# Designing a Minibinder for an HPr Domain-Containing Protein

An isoleucine on a helix of the target sits in the middle of this binding site, where the starting minibinder meets it with helix 2, helix 3 and the loop between them. The target is an HPr domain-containing protein from Candidatus Faecivivens, and the sequence shown may be just one domain of it. All structures and binding outcomes here are computational estimates, and none has been measured.

Target sequence: MKKVQILLQDMKRAQQLADFLTPIPGDFFLVSGSSVANAKSLIGILALKMGEPVELRIVGCSKEDEEKVLDKLRDGFLL

Starting binder: NNEPVEVSEEFVDEAIDKVIKKKGVKKSAKTKKIKRRIFKIIIKDAKENPLTKFQVEKIEVVIARLLDYFKELEQ

Co-folded model of the target and the binder:
Amino acid sequence: MKKVQILLQDMKRAQQLADFLTPIPGDFFLVSGSSVANAKSLIGILALKMGEPVELRIVGCSKEDEEKVLDKLRDGFLL
Amino acid sequence: NNEPVEVSEEFVDEAIDKVIKKKGVKKSAKTKKIKRRIFKIIIKDAKENPLTKFQVEKIEVVIARLLDYFKELEQ
């Protein structure tokens, strides 16, 4: 299981993340305190507390796909 | 609260109207367009990722965030 801290500053970032992850096989979770959401769900993301870092958890993803996700996160999602 | 719940189009439509009323947003062609965008986003997402009870309970918060976002884009 890979864990990465990210910041979703606004709705645009939340939508970009959900859209990017949707076609990728694997389980992706956002964790904020005791709240957990499916990162492929825009509604789930927007139900979380915004404006602070959240933890992306990557489970059951191939090494190749995991690297694609990490590369995408470098492009404006990392703290 | 993680179990999936059914969400009807009528429930979503009424929730959006409730938030629009609560926030005092004026009726306009732009507001109607924004409502349709929010409606489509929620229905599409619910179809692809069934909403949990927690997410349904937060639906008005989600709608408010979407409404604020789209209103900000117009300015």
């Amino acid at each position: 299981m890979k864990k990465v801290q990210i910041l979703l500053q606004d709705m645009k970032r939340a939508q970009q993340l959900a859209d990017f992850l949707t076609p990728i096989p694997g389980d992706f979770f956002l964790v904020s305190g005791s709240s957990v959401a499916n990162a492929k769900s825009l509604i789930g993301i927007l139900a979380l507390k915004m404006g602070e870092p959240v933890e992306l958890r990557i489970v059951g993803c191939s090494k190749e796909d995991e690297e694609k996700v990490l590369d995408k996160l470098r492009d404006g999602f990392l703290l | 609260n993680n179990e999936p719940v059914e969400v009807s189009e009528e429930f979503v439509d009424e929730a959006i109207d409730k938030v629009i009323k609560k926030k005092g947003v004026k009726k306009s062609a732009k507001t109607k367009k924004i409502k349709r965008r929010i409606f489509k986003i929620i229905i599409k997402d619910a179809k692809e990722n069934p909403l949990t009870k927690f997410q349904v309970e937060k639906i008005e918060v989600v709608i408010a965030r979407l409404l604020d976002y789209f209103k900000e884009l117009e300015q």

Each variant is made from the current lead and compared with it, beginning with the starting binder.

## 1. D45->Q/Y69->V

Does D45->Q/Y69->V raise, lower or preserve predicted binding to the target?

Result: It lowers predicted binding sharply. In the lead, binder D45 on helix 2 hydrogen-bonds to target S41 and the backbone of target L42 and I43, while binder Y69 on helix 3 rests against target M11. The variant has no reliable modelled position on the target, and the paired replacements leave the blame undivided. The starting binder stays in the lead.

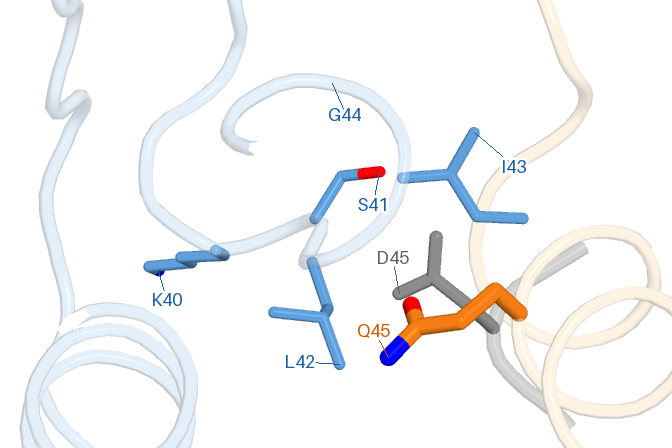
D45->Q near target S41, L42 and I43, with the old side chain in gray, the new one in orange and target residues in blue. Only one of the repeated predictions is pictured each time, with dashes for its possible hydrogen bonds; some don't hold up in repeat predictions, and the text doesn't count them.

## 2. V62->Q

After V62->Q, does predicted binding go down?

Result: Yes, it is predicted to fall steeply. Binder V62 on helix 3 nestles against target I43, L46 and A47, a nonpolar patch. Glutamine probably buries a polar amide there without hydrogen-bond partners. No dependable complex emerges, and valine stays.

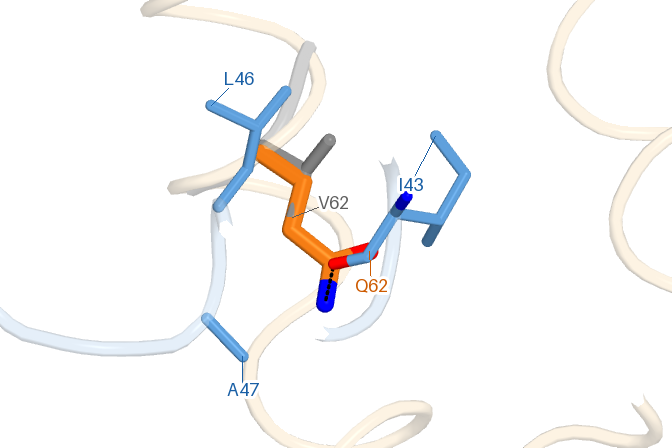
V62->Q beside target I43, L46 and A47.

## 3. R65->Y

Is the R65->Y variant expected to bind less well than the current lead?

Result: No, it is expected to bind better. Binder R65 on helix 3 hydrogen-bonds to the backbone of target L46 and L48 and touches target M50. Tyrosine bonds to the backbone of target M11 instead, and lies against target M11, L46 and M50. An aromatic ring with a polar tip plausibly suits this greasy cluster better than a charged group does. The replacement is carried forward.

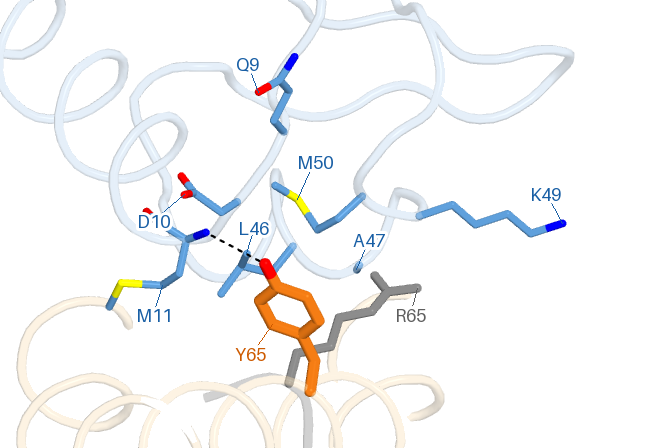
R65->Y among target residues including D10, M11, L46 and M50.

## 4. V62->Y

Would V62->Y likely compromise the binder's hold on the target?

Result: Yes, the predicted hold is far weaker. Where the binder's compact valine fits against target I43, L46 and A47, tyrosine gives no trustworthy bound arrangement. Its ring is probably too large for the space, and the lead is unchanged.

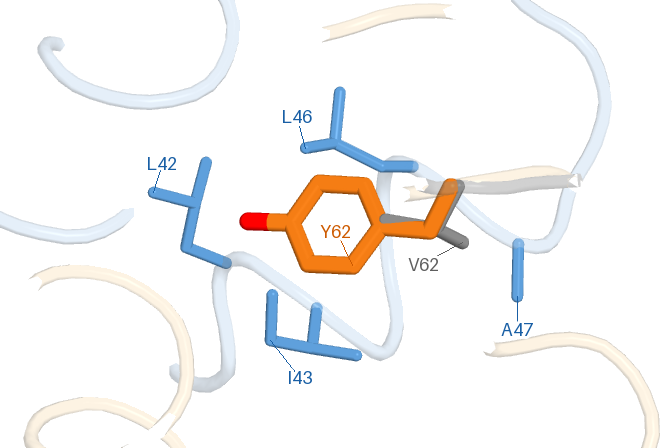
V62->Y laid onto the earlier design's pose, with target L42, I43, L46 and A47.

## 5. Y69->F

Is predicted binding raised, lowered or preserved by Y69->F?

Result: Predicted binding is greatly lowered. Removing the hydroxyl leaves binder position 69 still touching target M11, and binder F54 even gains contact with target A47. The contacts do not explain the drop. Tyrosine stays.

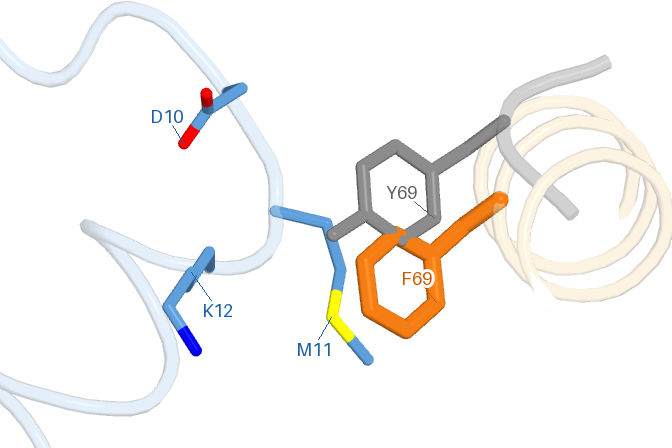
Y69->F next to target D10, M11 and K12.

## 6. T52->Q

With T52->Q in place, does computed binding decline?

Result: Yes, computed binding declines. Binder position 52 lies in the loop between helices 2 and 3, and neither threonine nor glutamine keeps a lasting contact with the target. The interface offers no explanation, though an effect on loop shape is possible. The replacement is dropped.

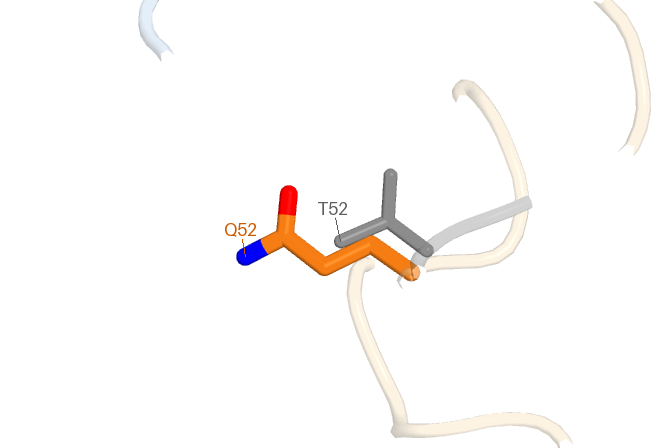
T52->Q, with no target residue near enough to be drawn.

## 7. D45->Q/L66->H

Does the D45->Q/L66->H variant bind less well than the current lead in the prediction?

Result: Yes, it is predicted to bind far less well, with no convincing placement on the target. Glutamine removes the charge of binder D45 beside target S41, L42 and I43. Histidine puts a polar ring where binder L66, on helix 3, meets the nonpolar target M11 and L46. Either could be responsible, and neither is kept.

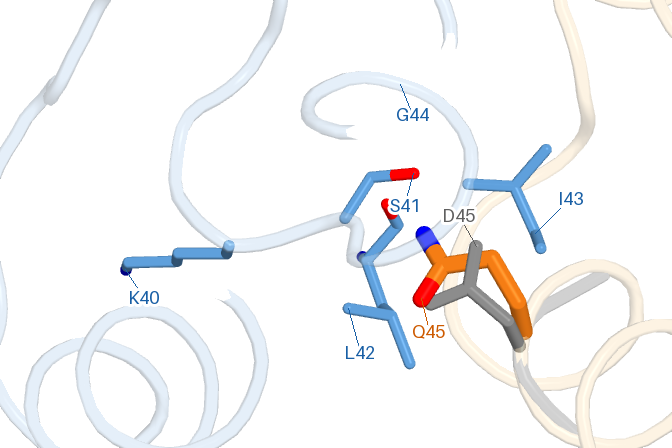
D45->Q overlaid on the earlier design's pose, near target K40 through G44.

## 8. D45->E/L66->K

Is D45->E/L66->K likely to loosen the binder's grip?

Result: Yes, the modelled grip loosens severely, and the complex becomes uncertain. Glutamate keeps the charge of binder D45, but its extra carbon may misplace the hydrogen bonds around target S41. Lysine brings a charge to the spot where binder L66 covers target M11 and L46. The effects cannot be separated, and the lead stands.

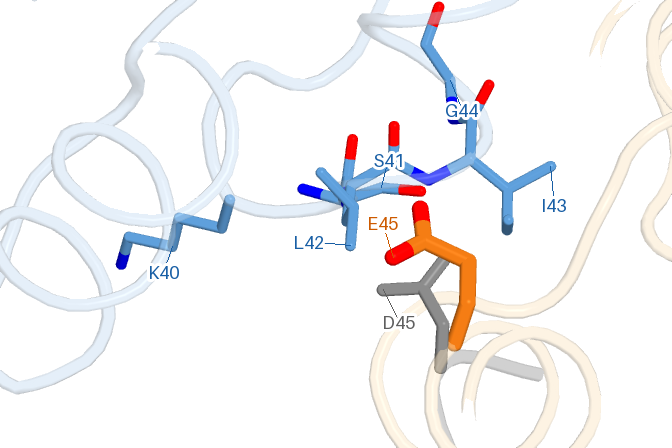
D45->E superimposed on the earlier design's pose, beside target S41, L42 and I43.

## 9. D45->L

Does D45->L strengthen, weaken or maintain expected binding?

Result: It weakens expected binding drastically, leaving no credible docked structure. Leucine branches much as aspartate does, but its side chain cannot hydrogen-bond to target S41 or the backbone of target L42 and I43. This single replacement suggests that shape alone is not enough here. Aspartate stays.

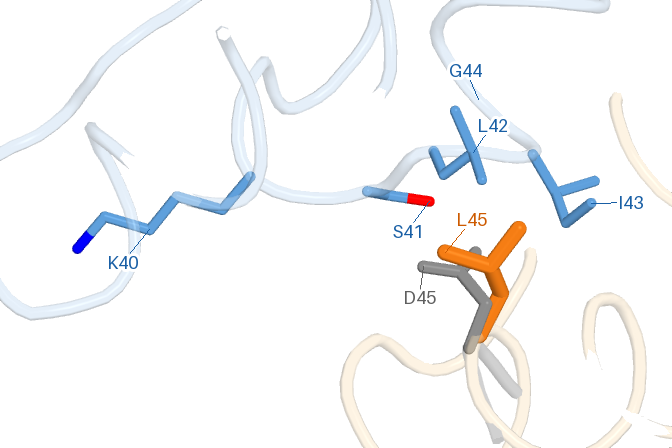
D45->L placed on the earlier design's pose, facing target K40 through G44.

## 10. D45->T

Following D45->T, does modelled binding drop?

Result: Yes, modelled binding drops a long way, and the binder's position is again unresolved. Threonine can hydrogen-bond, but it is neutral and has less reach. Target L42 and I43 begin a helix, where free backbone NH groups typically welcome a carboxylate, so binder D45 probably caps that helix in a way threonine cannot. The lead is retained.

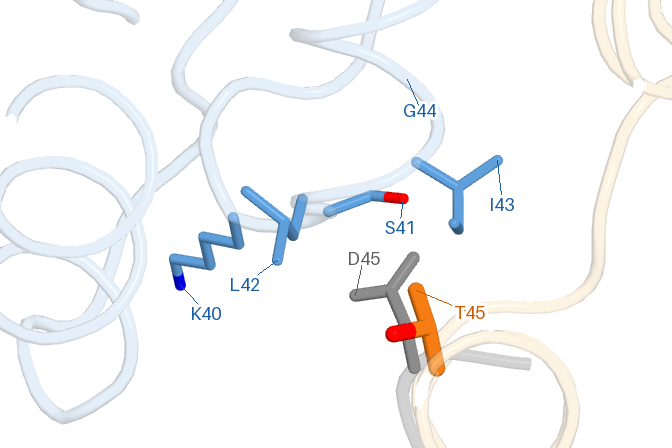
D45->T alongside target S41, L42 and I43.

## 11. Y69->V

Is the Y69->V variant predicted to bind more weakly than the current lead?

Result: Yes, its predicted binding is weaker. The ring of binder Y69 reaches target M11, whereas the short valine has no persistent target contact. That loss may contribute, but reach cannot be the whole story, since phenylalanine keeps the contact in variant 5 and fares worse still. Valine is not adopted.

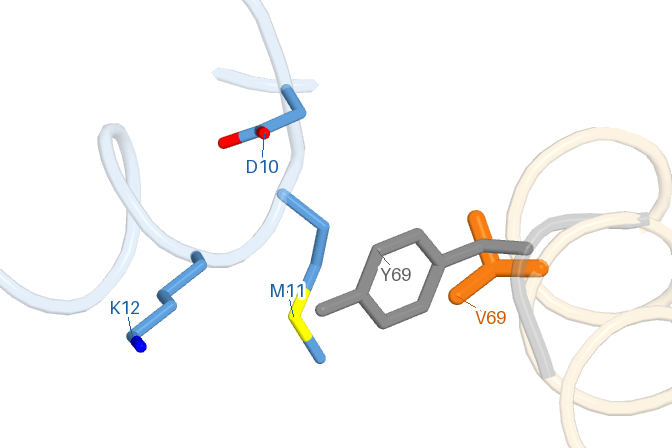
Y69->V with target D10, M11 and K12.

## 12. N49->F/V62->I

Would N49->F/V62->I be expected to undermine the hold on the target?

Result: No, the hold is predicted to tighten. In the binder's loop, N49 hydrogen-bonds to the backbone of target K40 and touches target S41. Phenylalanine gives up that bond and spreads across target N38, K40 and S41. At binder position 62, isoleucine keeps valine's contacts with target I43, L46 and A47, perhaps filling the space more fully.

Elsewhere, binder N2 gains a hydrogen bond to the backbone of target S34, and binder F54 and Q55 meet target A47. Binder D45 loses its packing against target L42 and its bond to the backbone of target I43. Neither replacement can be credited alone, and both enter the lead.

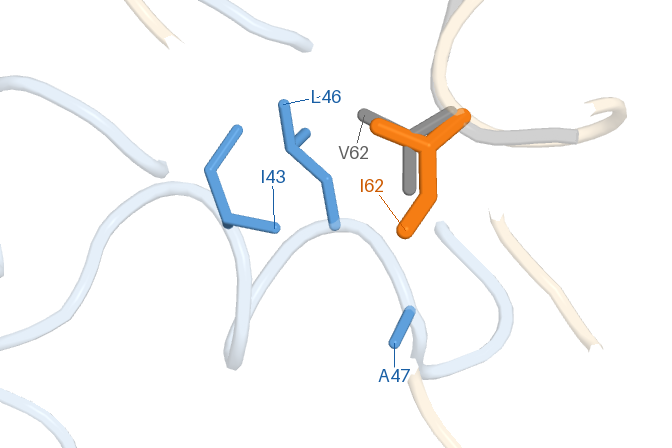
V62->I against target I43, L46 and A47.

## 13. K58->Y

Does K58->Y increase, decrease or preserve computed binding?

Result: It decreases computed binding greatly. Binder position 58 on helix 3 touches target A47 with either side chain. Binder D45 regains its bond to the backbone of target I43, but binder N2, F54 and Q55 lose their respective contacts with target S34, S35 and G44. The bulky ring may shift the binder on the surface. Lysine stays.

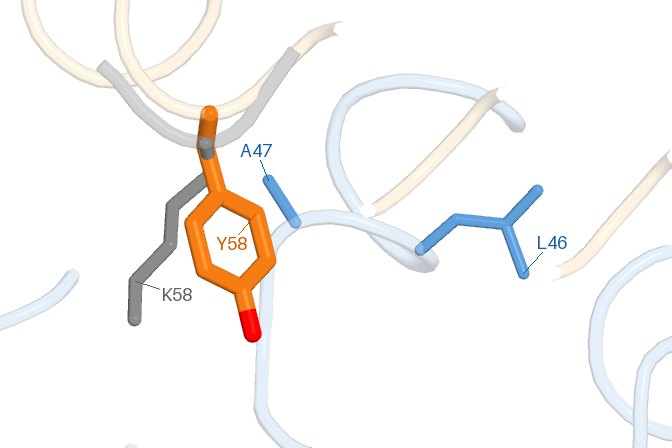
K58->Y near target L46 and A47.

## 14. Y69->F

When Y69->F is made in the lead that now carries F49 and I62, does predicted binding go down?

Result: No, predicted binding stays about level. Both rings lean on target M11, though binder L51 loses touch with target I43. The contrast with variant 5 suggests that the cost of losing the hydroxyl depends on the rest of the binder. The lead keeps tyrosine.

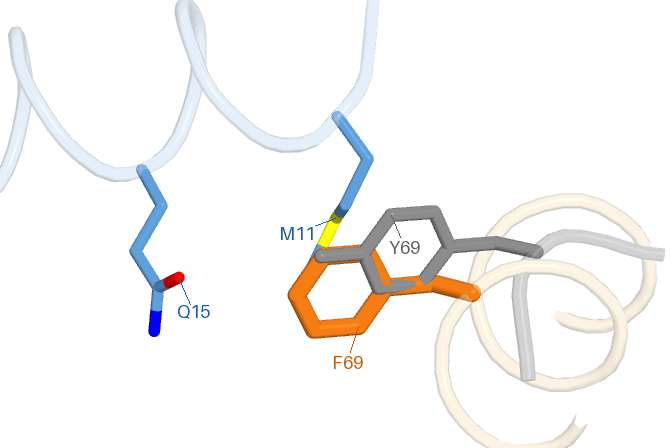
Y69->F beside target M11 and Q15.

## 15. F49->W

Is the F49->W variant modelled as binding less well than the current lead?

Result: Yes, its modelled binding is poorer. Tryptophan covers target N38, K40 and S41 as phenylalanine does, and adds a hydrogen bond to the backbone of target K40. Binder D45 recovers its bond to the backbone of target I43, while binder N2 loses its bond to target S34. These contacts give no clear reason for the decline, though the larger ring may fit less comfortably. Phenylalanine remains.

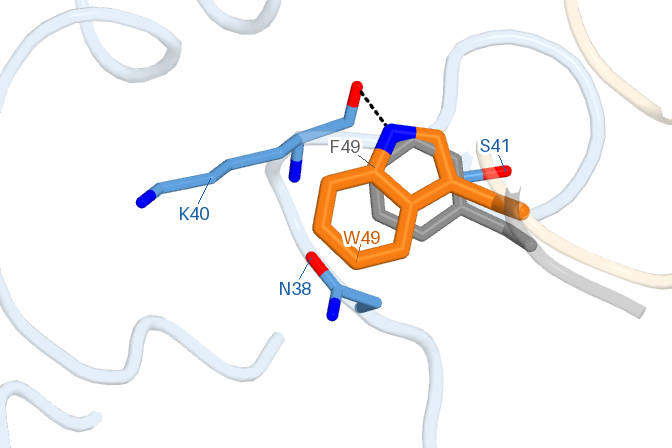
F49->W with target N38, K40 and S41.

## 16. L66->M

Would L66->M likely weaken the binder's attachment?

Result: No, the attachment is predicted to strengthen. Like leucine, methionine at this helix 3 position contacts target M11 and L46. Binder F70 now reaches target M11 too, although binder N2 loses its bond to target S34 and binder Q55 leaves target A47. A flexible nonpolar chain may let the helix settle more snugly around target M11. The variant becomes the lead.

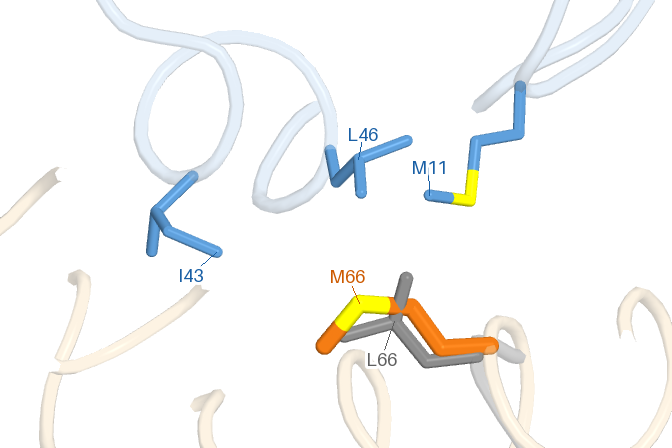
L66->M among target M11, I43 and L46.

## 17. I41->M

Does I41->M raise, lower or preserve predicted affinity?

Result: It roughly preserves predicted affinity. Binder I41 on helix 2 only grazes target M11, L42 and I43, whereas methionine makes a definite contact with target M11. That may add little because binder helix 3 already covers this residue. The replacement is not carried forward.

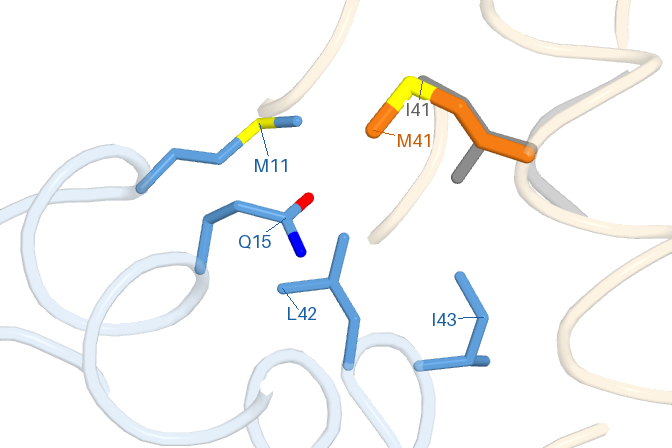
I41->M near target M11, Q15, L42 and I43.

## The final design

The best design is variant 16, which carries N49->F/V62->I/R65->Y/L66->M and is predicted to bind far better than the starting binder.

Final sequence: NNEPVEVSEEFVDEAIDKVIKKKGVKKSAKTKKIKRRIFKIIIKDAKEFPLTKFQVEKIEVIIAYMLDYFKELEQ

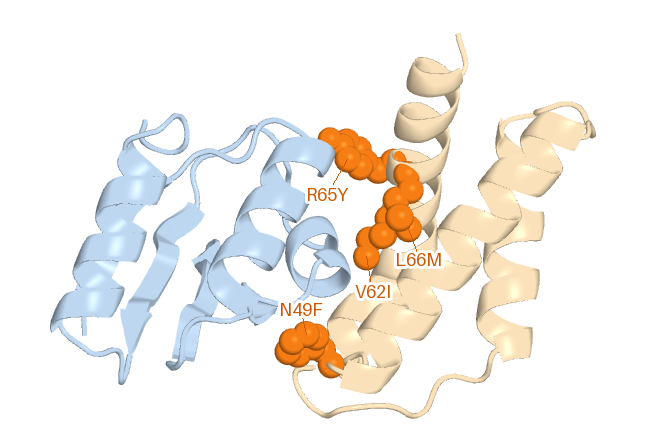
The whole final complex, with the target in pale blue, the binder in pale orange and the side chains that differ from the start as orange spheres.

## What this target wants from a binder

The predictions favor a precise polar anchor beside a broad nonpolar surface. The anchor is binder D45, which hydrogen-bonds to target S41 and the backbone of target L42 in the final model. Every variant that replaces it, alone or in a pair, is predicted to bind far worse.

Binder I42 and L51 lie against target I43, and binder F54 against target S35 and A47. At binder position 62, facing target I43, L46 and A47, the predictions favor a compact branched side chain, valine or isoleucine, over polar glutamine or bulky tyrosine. In the binder's loop, F49 does well in combination with I62 and better than tryptophan.

Around target M11, L46 and M50, the favored binder residues are aromatic or flexible and nonpolar: Y65, M66 and Y69, joined by F70. Phenylalanine matches tyrosine at position 69 in only one of the backgrounds tried, and valine falls short. The predictions also argue against tyrosine at binder position 58 and glutamine at 52, while histidine and lysine at 66 are suspect but appear only alongside a changed anchor. An added contact or hydrogen bond does not by itself ensure better predicted binding.